Q: The target is a bacterial BFN domain-containing protein.

Target sequence: MIPVLIAGLAVDTRSQPVVILKPLDDEVGRGRILPIWIGGLEAAAIVAGLNEVSPPRPLTLDLMRDVIQSLDAEVERIEVTRLEEGTFFAEITLDTPGGERVLDARPSDAIGLSLRTGTTIWVAEEVLDRAGIVMEQDVDEEAEVAAFSEFLEHVDPEDFQG

Starting nanobody, numbered sequentially along its chain: QVQLVESGGGLVQAGGTLKLSCAASGSSINILSMAWYRQAPGKQRELVASINIYDTTDYADSVKGRFTISKDNAENTLYLRMNSLKPEDTAVYYCKALIFRGIRLGTYWGQGTQVTVSS

Predicted complex (target, then binder):
């Protein structure tokens, strides 16, 4: 399992929202991102969570968090666990007085809940391996390294007196 | 620096077949989604077909069963195979793509290719 953050939201070529997940550790992620297509209502819930909006009345995911808390339970883990025939699956693991409970969830809902509970989102390595996109290294990063190396070649040791 | 170039349009008799291509070029591109749109004279541009990186496809009702969208990831090329063409399919066909270029995510359009179906 690899911990990820929400890198952003976009609208695709047919006006469908897509959430972009990115591994927290760039070396573990190897420059990959995970796009997951979601619904419009679910995207709005994620945007609200990202902006940390506290609405005057609880919306569905806020109410869900409140219900979980009212039962003396906590969200222990949120995991994107598998990809089957173009559909991503998530699991929400609750720590309850009666023991651990695992719930099936759409990734969009699980992500929206994570934003309200502060729970880290994890992605199975198999999911990232099968569905992740390697973002190529930024040409600007290579240019910056080359420019820095060229700068060092032209710097006189006397420039550091001082 | 990202360019989308359509090809394969032309004049065809009703009932005929055409295959459109859209080649995406640029350094460090990753294509998340691609689509064909069309615009007939005096009408709004409309979605014809789309495909994403997970091979999920969608088609306008007017073309289902007649048109097939496909892609070649190695060549960064989108195709639209159009069978059983009708005069109503006459339009300029445009390619649209959602692309990461490095870390930058953006939407791009091609210049269009004319398809004319004569009765």
């Amino acid at each position: 399992m690899i911990p990820v953050l929400i890198a952003g939201l976009a609208v695709d070529t047919r006006s469908q929202p897509v959430v972009i997940l990115k591994p927290l550790d760039d070396e573990v992620g190897r420059g990959r991102i995970l796009p997951i297509w979601i619904g419009g209502l679910e995207a709005a819930a994620i945007v609200a969570g990202l902006n940390e909006v506290s609405p005057p009345r609880p919306l569905t995911l806020d109410l869900m968090r409140d219900v979980i808390q009212s039962l003396d339970a906590e969200v222990e883990r949120i995991e994107v666990t598998r990809l089957e025939e173009g559909t991503f699956f998530a699991e929400i693991t609750l720590d309850t007085p009666g023991g651990e409970r695992v719930l099936d969830a759409r990734p969009s809902d699980a992500i929206g809940l994570s934003l309200r509970t502060g729970t880290t989102i994890w992605v199975a390595e198999e999911v990232l391996d099968r569905a992740g996109i390697v973002m190529e290294q930024d040409v600007d990063e290579e240019a910056e390294v080359a420019a820095f190396s060229e700068f060092l070649e032209h710097v006189d040791p006397e420039d550091f007196q001082g | 620096q990202v360019q989308l170039v359509e090809s394969g349009g032309g004049l065809v008799q009703a009932g005929g077949t055409l295959k459109l291509s859209c080649a995406a070029s640029g350094s460090s591109i990753n294509i998340l989604s691609m689509a064909w749109y069309r615009q007939a004279p005096g009408k709004q541009r409309e979605l014809v077909a789309s495909i994403n990186i997970y091979d999920t496809t969608d088609y306008a009702d007017s073309v289902k069963g007649r048109f097939t969208i496909s892609k070649d990831n190695a060549e960064n090329t989108l195709y639209l195979r159009m069978n059983s063409l009708k005069p109503e399919d006459t339009a300029v066909y445009y390619c649209k793509a959602l692309i990461f270029r490095g870390i930058r995510l953006g939407t791009y359009w091609g210049q269009g290719t004319q398809v004319t179906v004569s009765s």

A: All structures and outcomes here come from computation, not from experiment.

Q: What does the binder swap S33->H in CDR1 do?

A: It is predicted to be very harmful. The serine hydrogen-bonds to target T13, and with histidine the nanobody cannot be placed reliably. The ring may be too bulky for this spot.

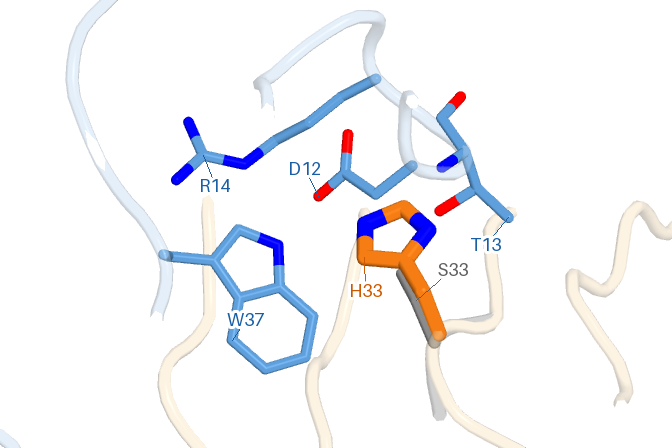
Binder swap S33->H overlaid on the earlier pose, with the old side chain gray, the new one orange, and target D12, T13, R14 and W37 blue. Each close-up shows one of several predicted models, with close polar atoms joined by dashes; the text goes by what most predictions agree on, which may be fewer bonds.

Q: What about S33->I with G102->R and T107->V in CDR3?

A: Predicted affinity is far lower, and the binding mode is uncertain. Isoleucine cannot supply serine's side-chain hydrogen bond to target T13. Binder G102 and T107 only graze the target, but their swaps may contribute too.

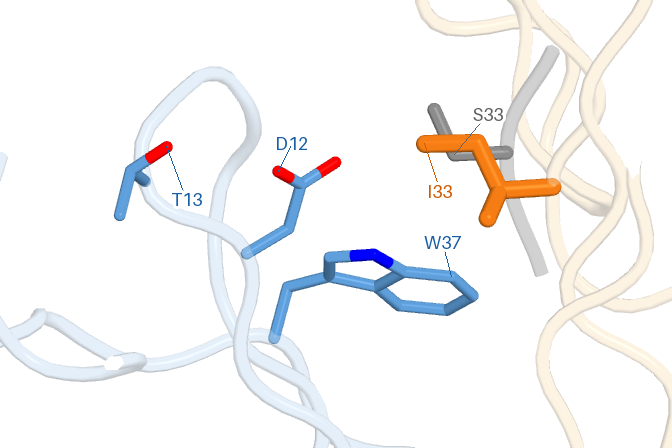
Binder swap S33->I beside target D12, T13 and W37.

Q: And L98->R in CDR3?

A: The calculation strongly disfavors it. The leucine rests against target D12, so arginine might seem to offer a salt bridge, yet no dependable complex emerges. A long, charged side chain may not fit there.

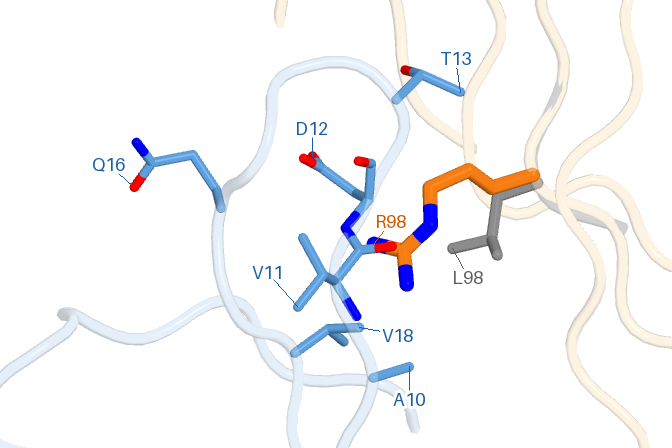
Binder swap L98->R overlaid on the earlier pose, near target V11, D12 and T13.

Q: How does D58->Y in CDR2 fare?

A: It is predicted to boost binding and gives a new lead. The aspartate's salt bridge with target R14 gives way to tyrosine lying against that arginine, and binder framework residue L47 now meets R14 too. An aromatic ring offers arginine a broad surface, which may outweigh the lost charge pair.

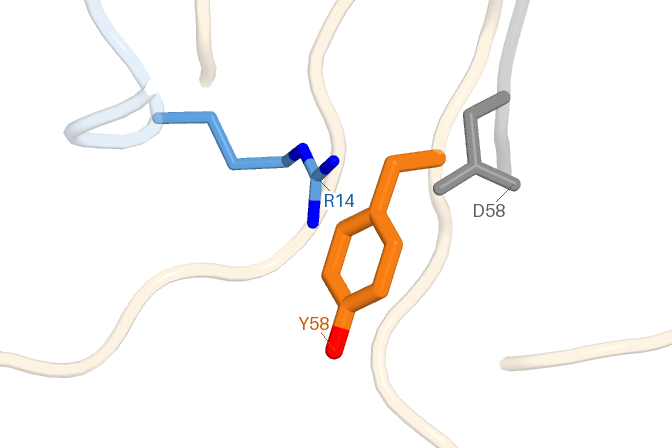
Binder swap D58->Y beside target R14.

Q: Suppose the current lead takes S50->G in CDR2, plus F100->Y and I103->L in CDR3?

A: This round is predicted to diminish binding sharply. Glycine loses most of the serine's contact with target R14. The tyrosine keeps phenylalanine's target partners I20, I33 and M135, while the leucine retains target E144 and adds M135. Weaker packing around R14 is a plausible cause, though no swap is isolated.

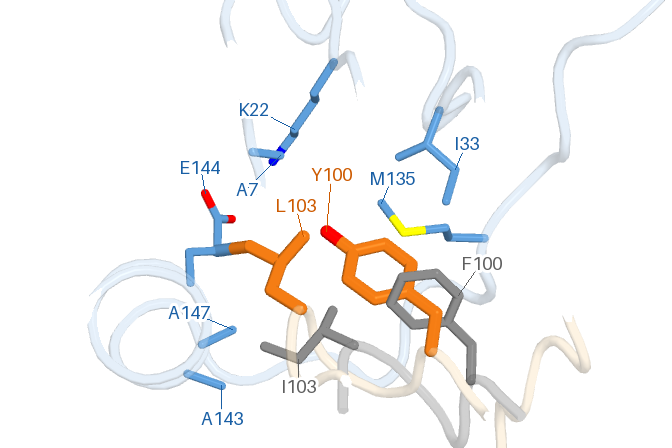
Binder swaps I103->L and F100->Y near target I33, M135 and E144.

Q: What happens with Y54->L in CDR2?

A: Predicted affinity drops steeply. Leucine still reaches target W37, F88 and A131, but loses tyrosine's packing against P35 and its hydrogen bonds to the P35 and A131 backbone. Hydrophobic contact alone seems insufficient here.

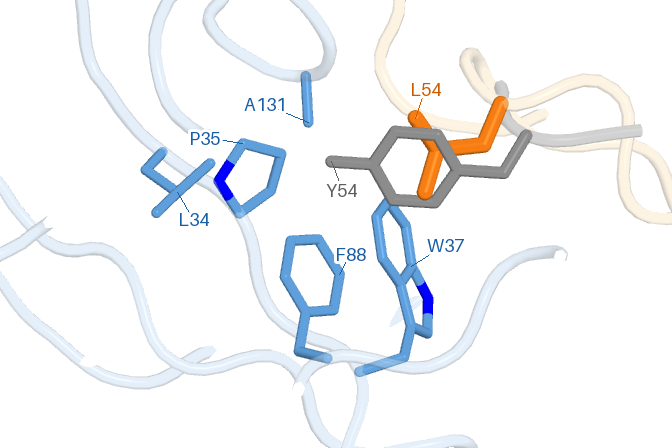
Binder swap Y54->L among target P35, W37, F88 and A131.

Q: And A35->Y in CDR1?

A: It is heavily disfavored by the calculation. The alanine's methyl group sits against target T13, and the tyrosine variant finds no convincing placement. There is probably too little room for a ring.

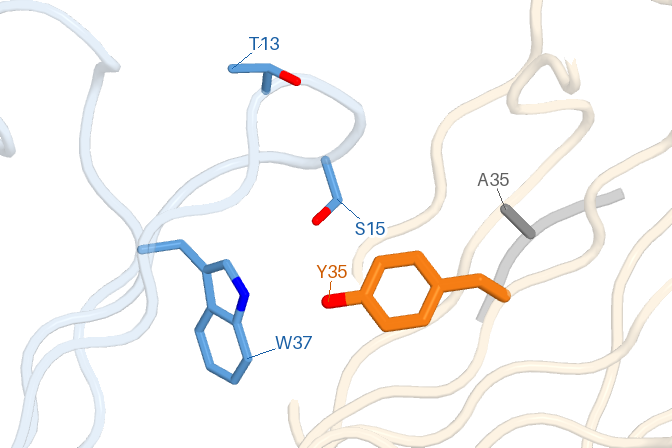
Binder swap A35->Y near target T13, S15 and W37.

Q: What comes of N30->T and S33->D in CDR1, together with F100->Y?

A: The combination is predicted to be helpful, and all three swaps join Y58 in the current lead. Aspartate keeps serine's hydrogen bonds to the side chain and backbone of target T13, and adds contact with target D12 despite their like charges. Binder Y100 trades target I20 for a hydrogen bond to E144, while T30 only brushes target I133, where asparagine sits closely. No single swap can take the credit.

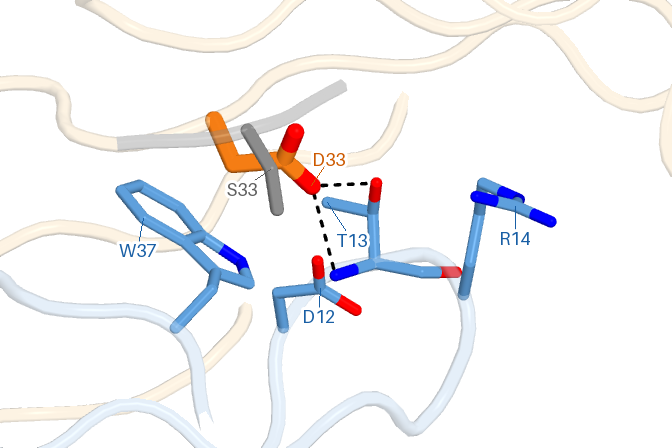
Binder swap S33->D beside target D12, T13, R14 and W37.

Q: How about S28->T in CDR1, with S50->G and L98->I?

A: Predicted affinity is much lower than the current lead's. Beforehand, binder S28 skims target E136 to D138, S50 meets target R14, and L98 meets target D12. The variant's position is too uncertain to show which change matters.

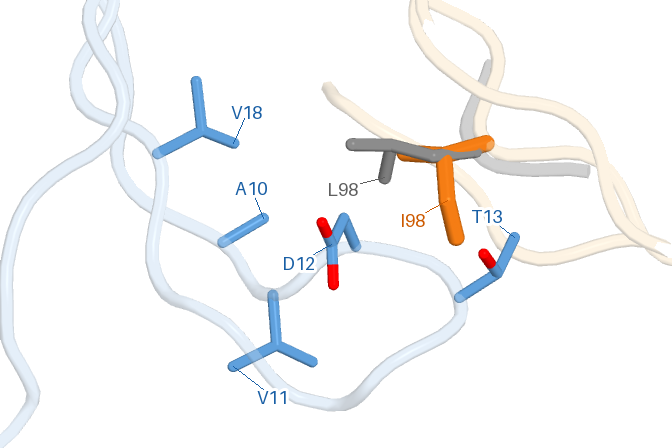
Binder swap L98->I near target V11, D12 and T13.

Q: What about L32->F in CDR1, with A97->F and L105->S in CDR3?

A: The calculation disfavors this round by a wide margin. Serine gives up most of leucine's contact with target G8, L9 and A10, and neither new ring gains a firm hold. The nanobody shifts, and its D33 loses the hydrogen bond to the backbone of target T13. Added bulk and lost packing could both contribute.

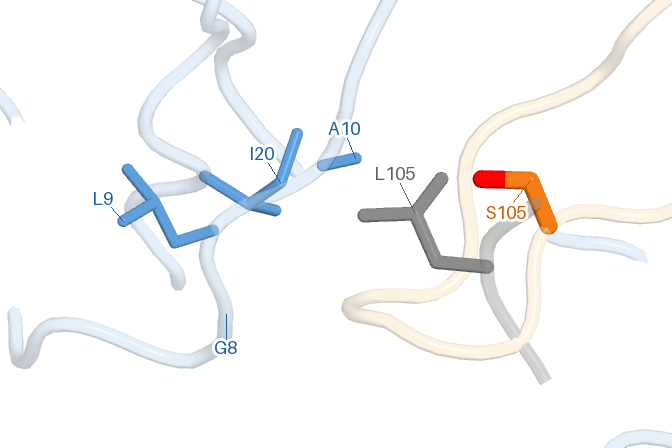
Binder swap L105->S near target G8, L9, A10 and I20.

Q: And Y54->F, Y58->D and I103->L?

A: Together they are predicted to be very harmful. Phenylalanine preserves the ring contacts but lacks the hydroxyl that bonds to the target backbone at P35 and A131. Binder D58 returns to its salt bridge with target R14, and L103 loses isoleucine's contacts with target A143 and E144. Each may cost something.

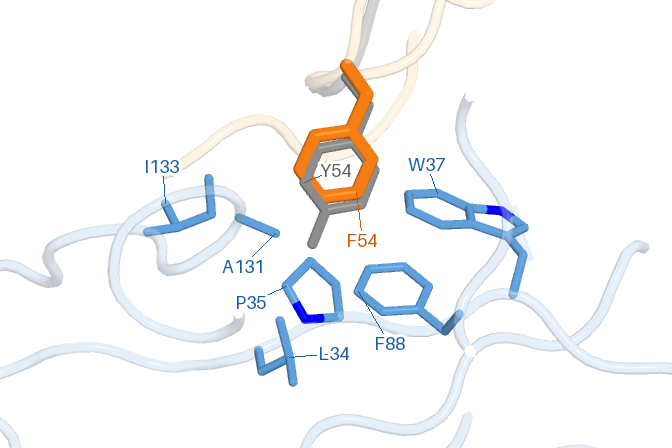
Binder swap Y54->F among target P35, W37, F88 and A131.

Q: What does I53->F in CDR2 do?

A: It is predicted to diminish binding. Isoleucine touches both target W37 and I133, whereas phenylalanine keeps only I133. A compact, branched side chain seems to fit better between them.

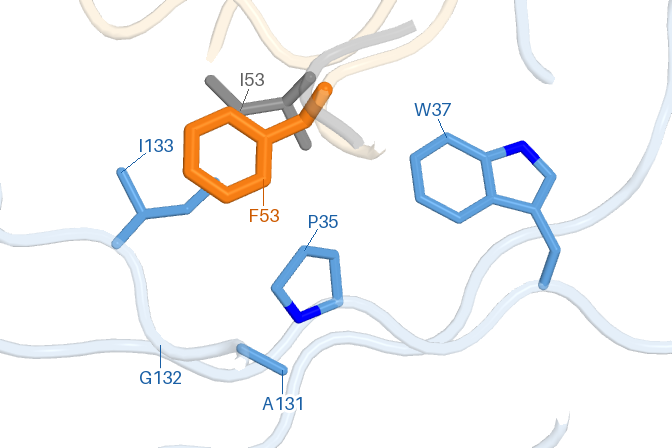
Binder swap I53->F near target P35, W37 and I133.

Q: How do D33->L and Y58->D fare together?

A: Predicted affinity is far lower. Leucine leans on target W37 instead of hydrogen-bonding to T13, and binder residues 58 and 50 both lose hold of target R14. The pair appears to loosen the grip on this target loop.

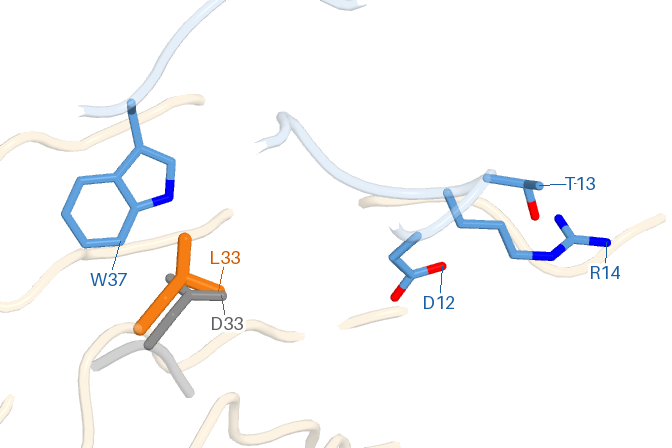
Binder swap D33->L beside target D12, T13, R14 and W37.

Q: And T30->N with Y58->D?

A: The calculation disfavors this double reversion. Asparagine replaces threonine's light contacts with a hydrogen bond to the backbone of target E136, and aspartate regains the salt bridge with target R14. Losing the tyrosine may outweigh both, which would agree with the round on D58->Y alone.

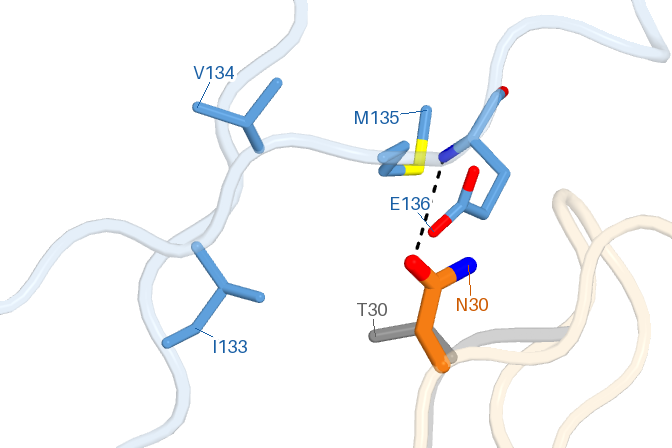
Binder swap T30->N near target I133, V134, M135 and E136.

Q: What about S28->D with Y58->E?

A: They are predicted to diminish binding greatly, and no trustworthy arrangement emerges. Aspartate would bring negative charge near target E136 and D138, while glutamate removes the ring beside target R14. Either could be responsible.

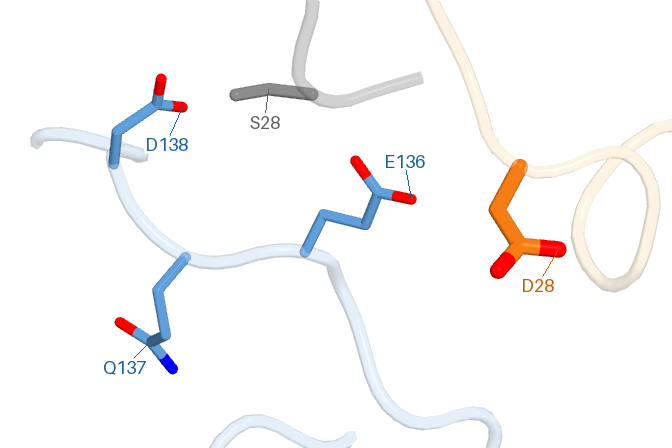
Binder swap S28->D overlaid on the earlier pose, near target E136, Q137 and D138.

Q: What happens with L105->I?

A: It is predicted to be harmless but brings no clear gain, so the current lead keeps leucine. Isoleucine retains target A10 and exchanges G8 and L9 for I20, apparently an even trade.

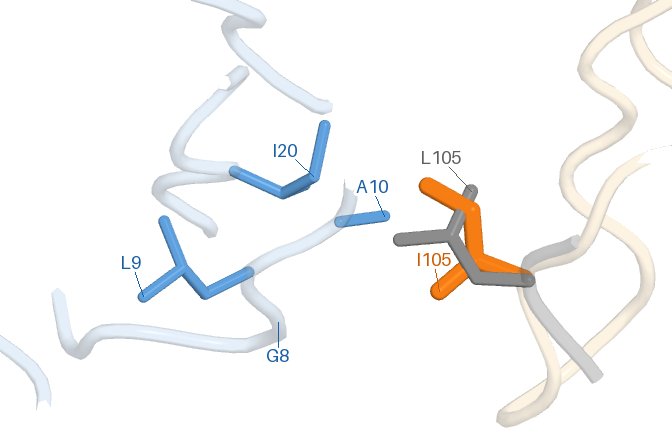
Binder swap L105->I near target G8, L9, A10 and I20.

Q: And I53->V, with R101->Y in CDR3?

A: Predicted affinity is higher, and both swaps are kept. Valine holds the same target partners as isoleucine, W37 and I133, and neither residue at binder position 101 makes lasting target contact. Binder L105 exchanges target G8 for I20, but the contacts do not clearly explain the gain.

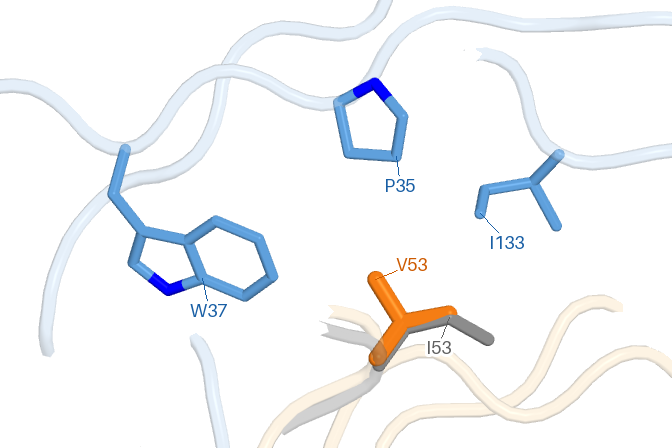
Binder swap I53->V near target P35, W37 and I133.

Q: Which design comes out best overall?

A: The current lead, carrying N30->T, S33->D, I53->V, D58->Y, F100->Y and R101->Y. The calculation strongly favors it over the start, and its interface is modelled with confidence.

Its sequence: QVQLVESGGGLVQAGGTLKLSCAASGSSITILDMAWYRQAPGKQRELVASINVYDTTYYADSVKGRFTISKDNAENTLYLRMNSLKPEDTAVYYCKALIYYGIRLGTYWGQGTQVTVSS

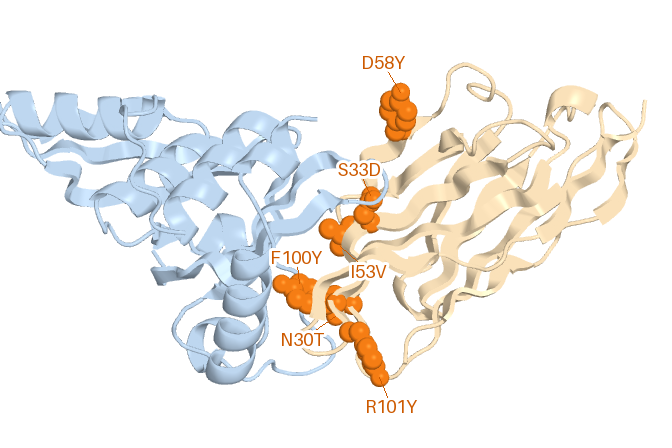
The whole final complex, with the target pale blue, the binder pale orange, and side chains that differ from the start as orange spheres.

Q: What does this target want from a binder?

A: Around target D12, T13 and R14, the predictions favor a small hydrogen-bonding residue at binder position 33, alanine at 35, leucine at 98 and tyrosine rather than an acid at 58. Serine at 50 may help too, though it is never swapped alone.

At the target patch around P35, W37, F88, A131 and I133, they favor a compact, branched residue at binder position 53 and tyrosine at 54, whose ring packs while its hydroxyl bonds to the backbone. In CDR3, the favored designs keep an aromatic ring at 100 against target I33 and M135, isoleucine at 103, and an aliphatic residue at 105 against target A10.

The predictions argue against bulky rings at binder positions 33, 35 and 53, against arginine at 98, and against giving up the hydrogen bonds made by 33 and 54.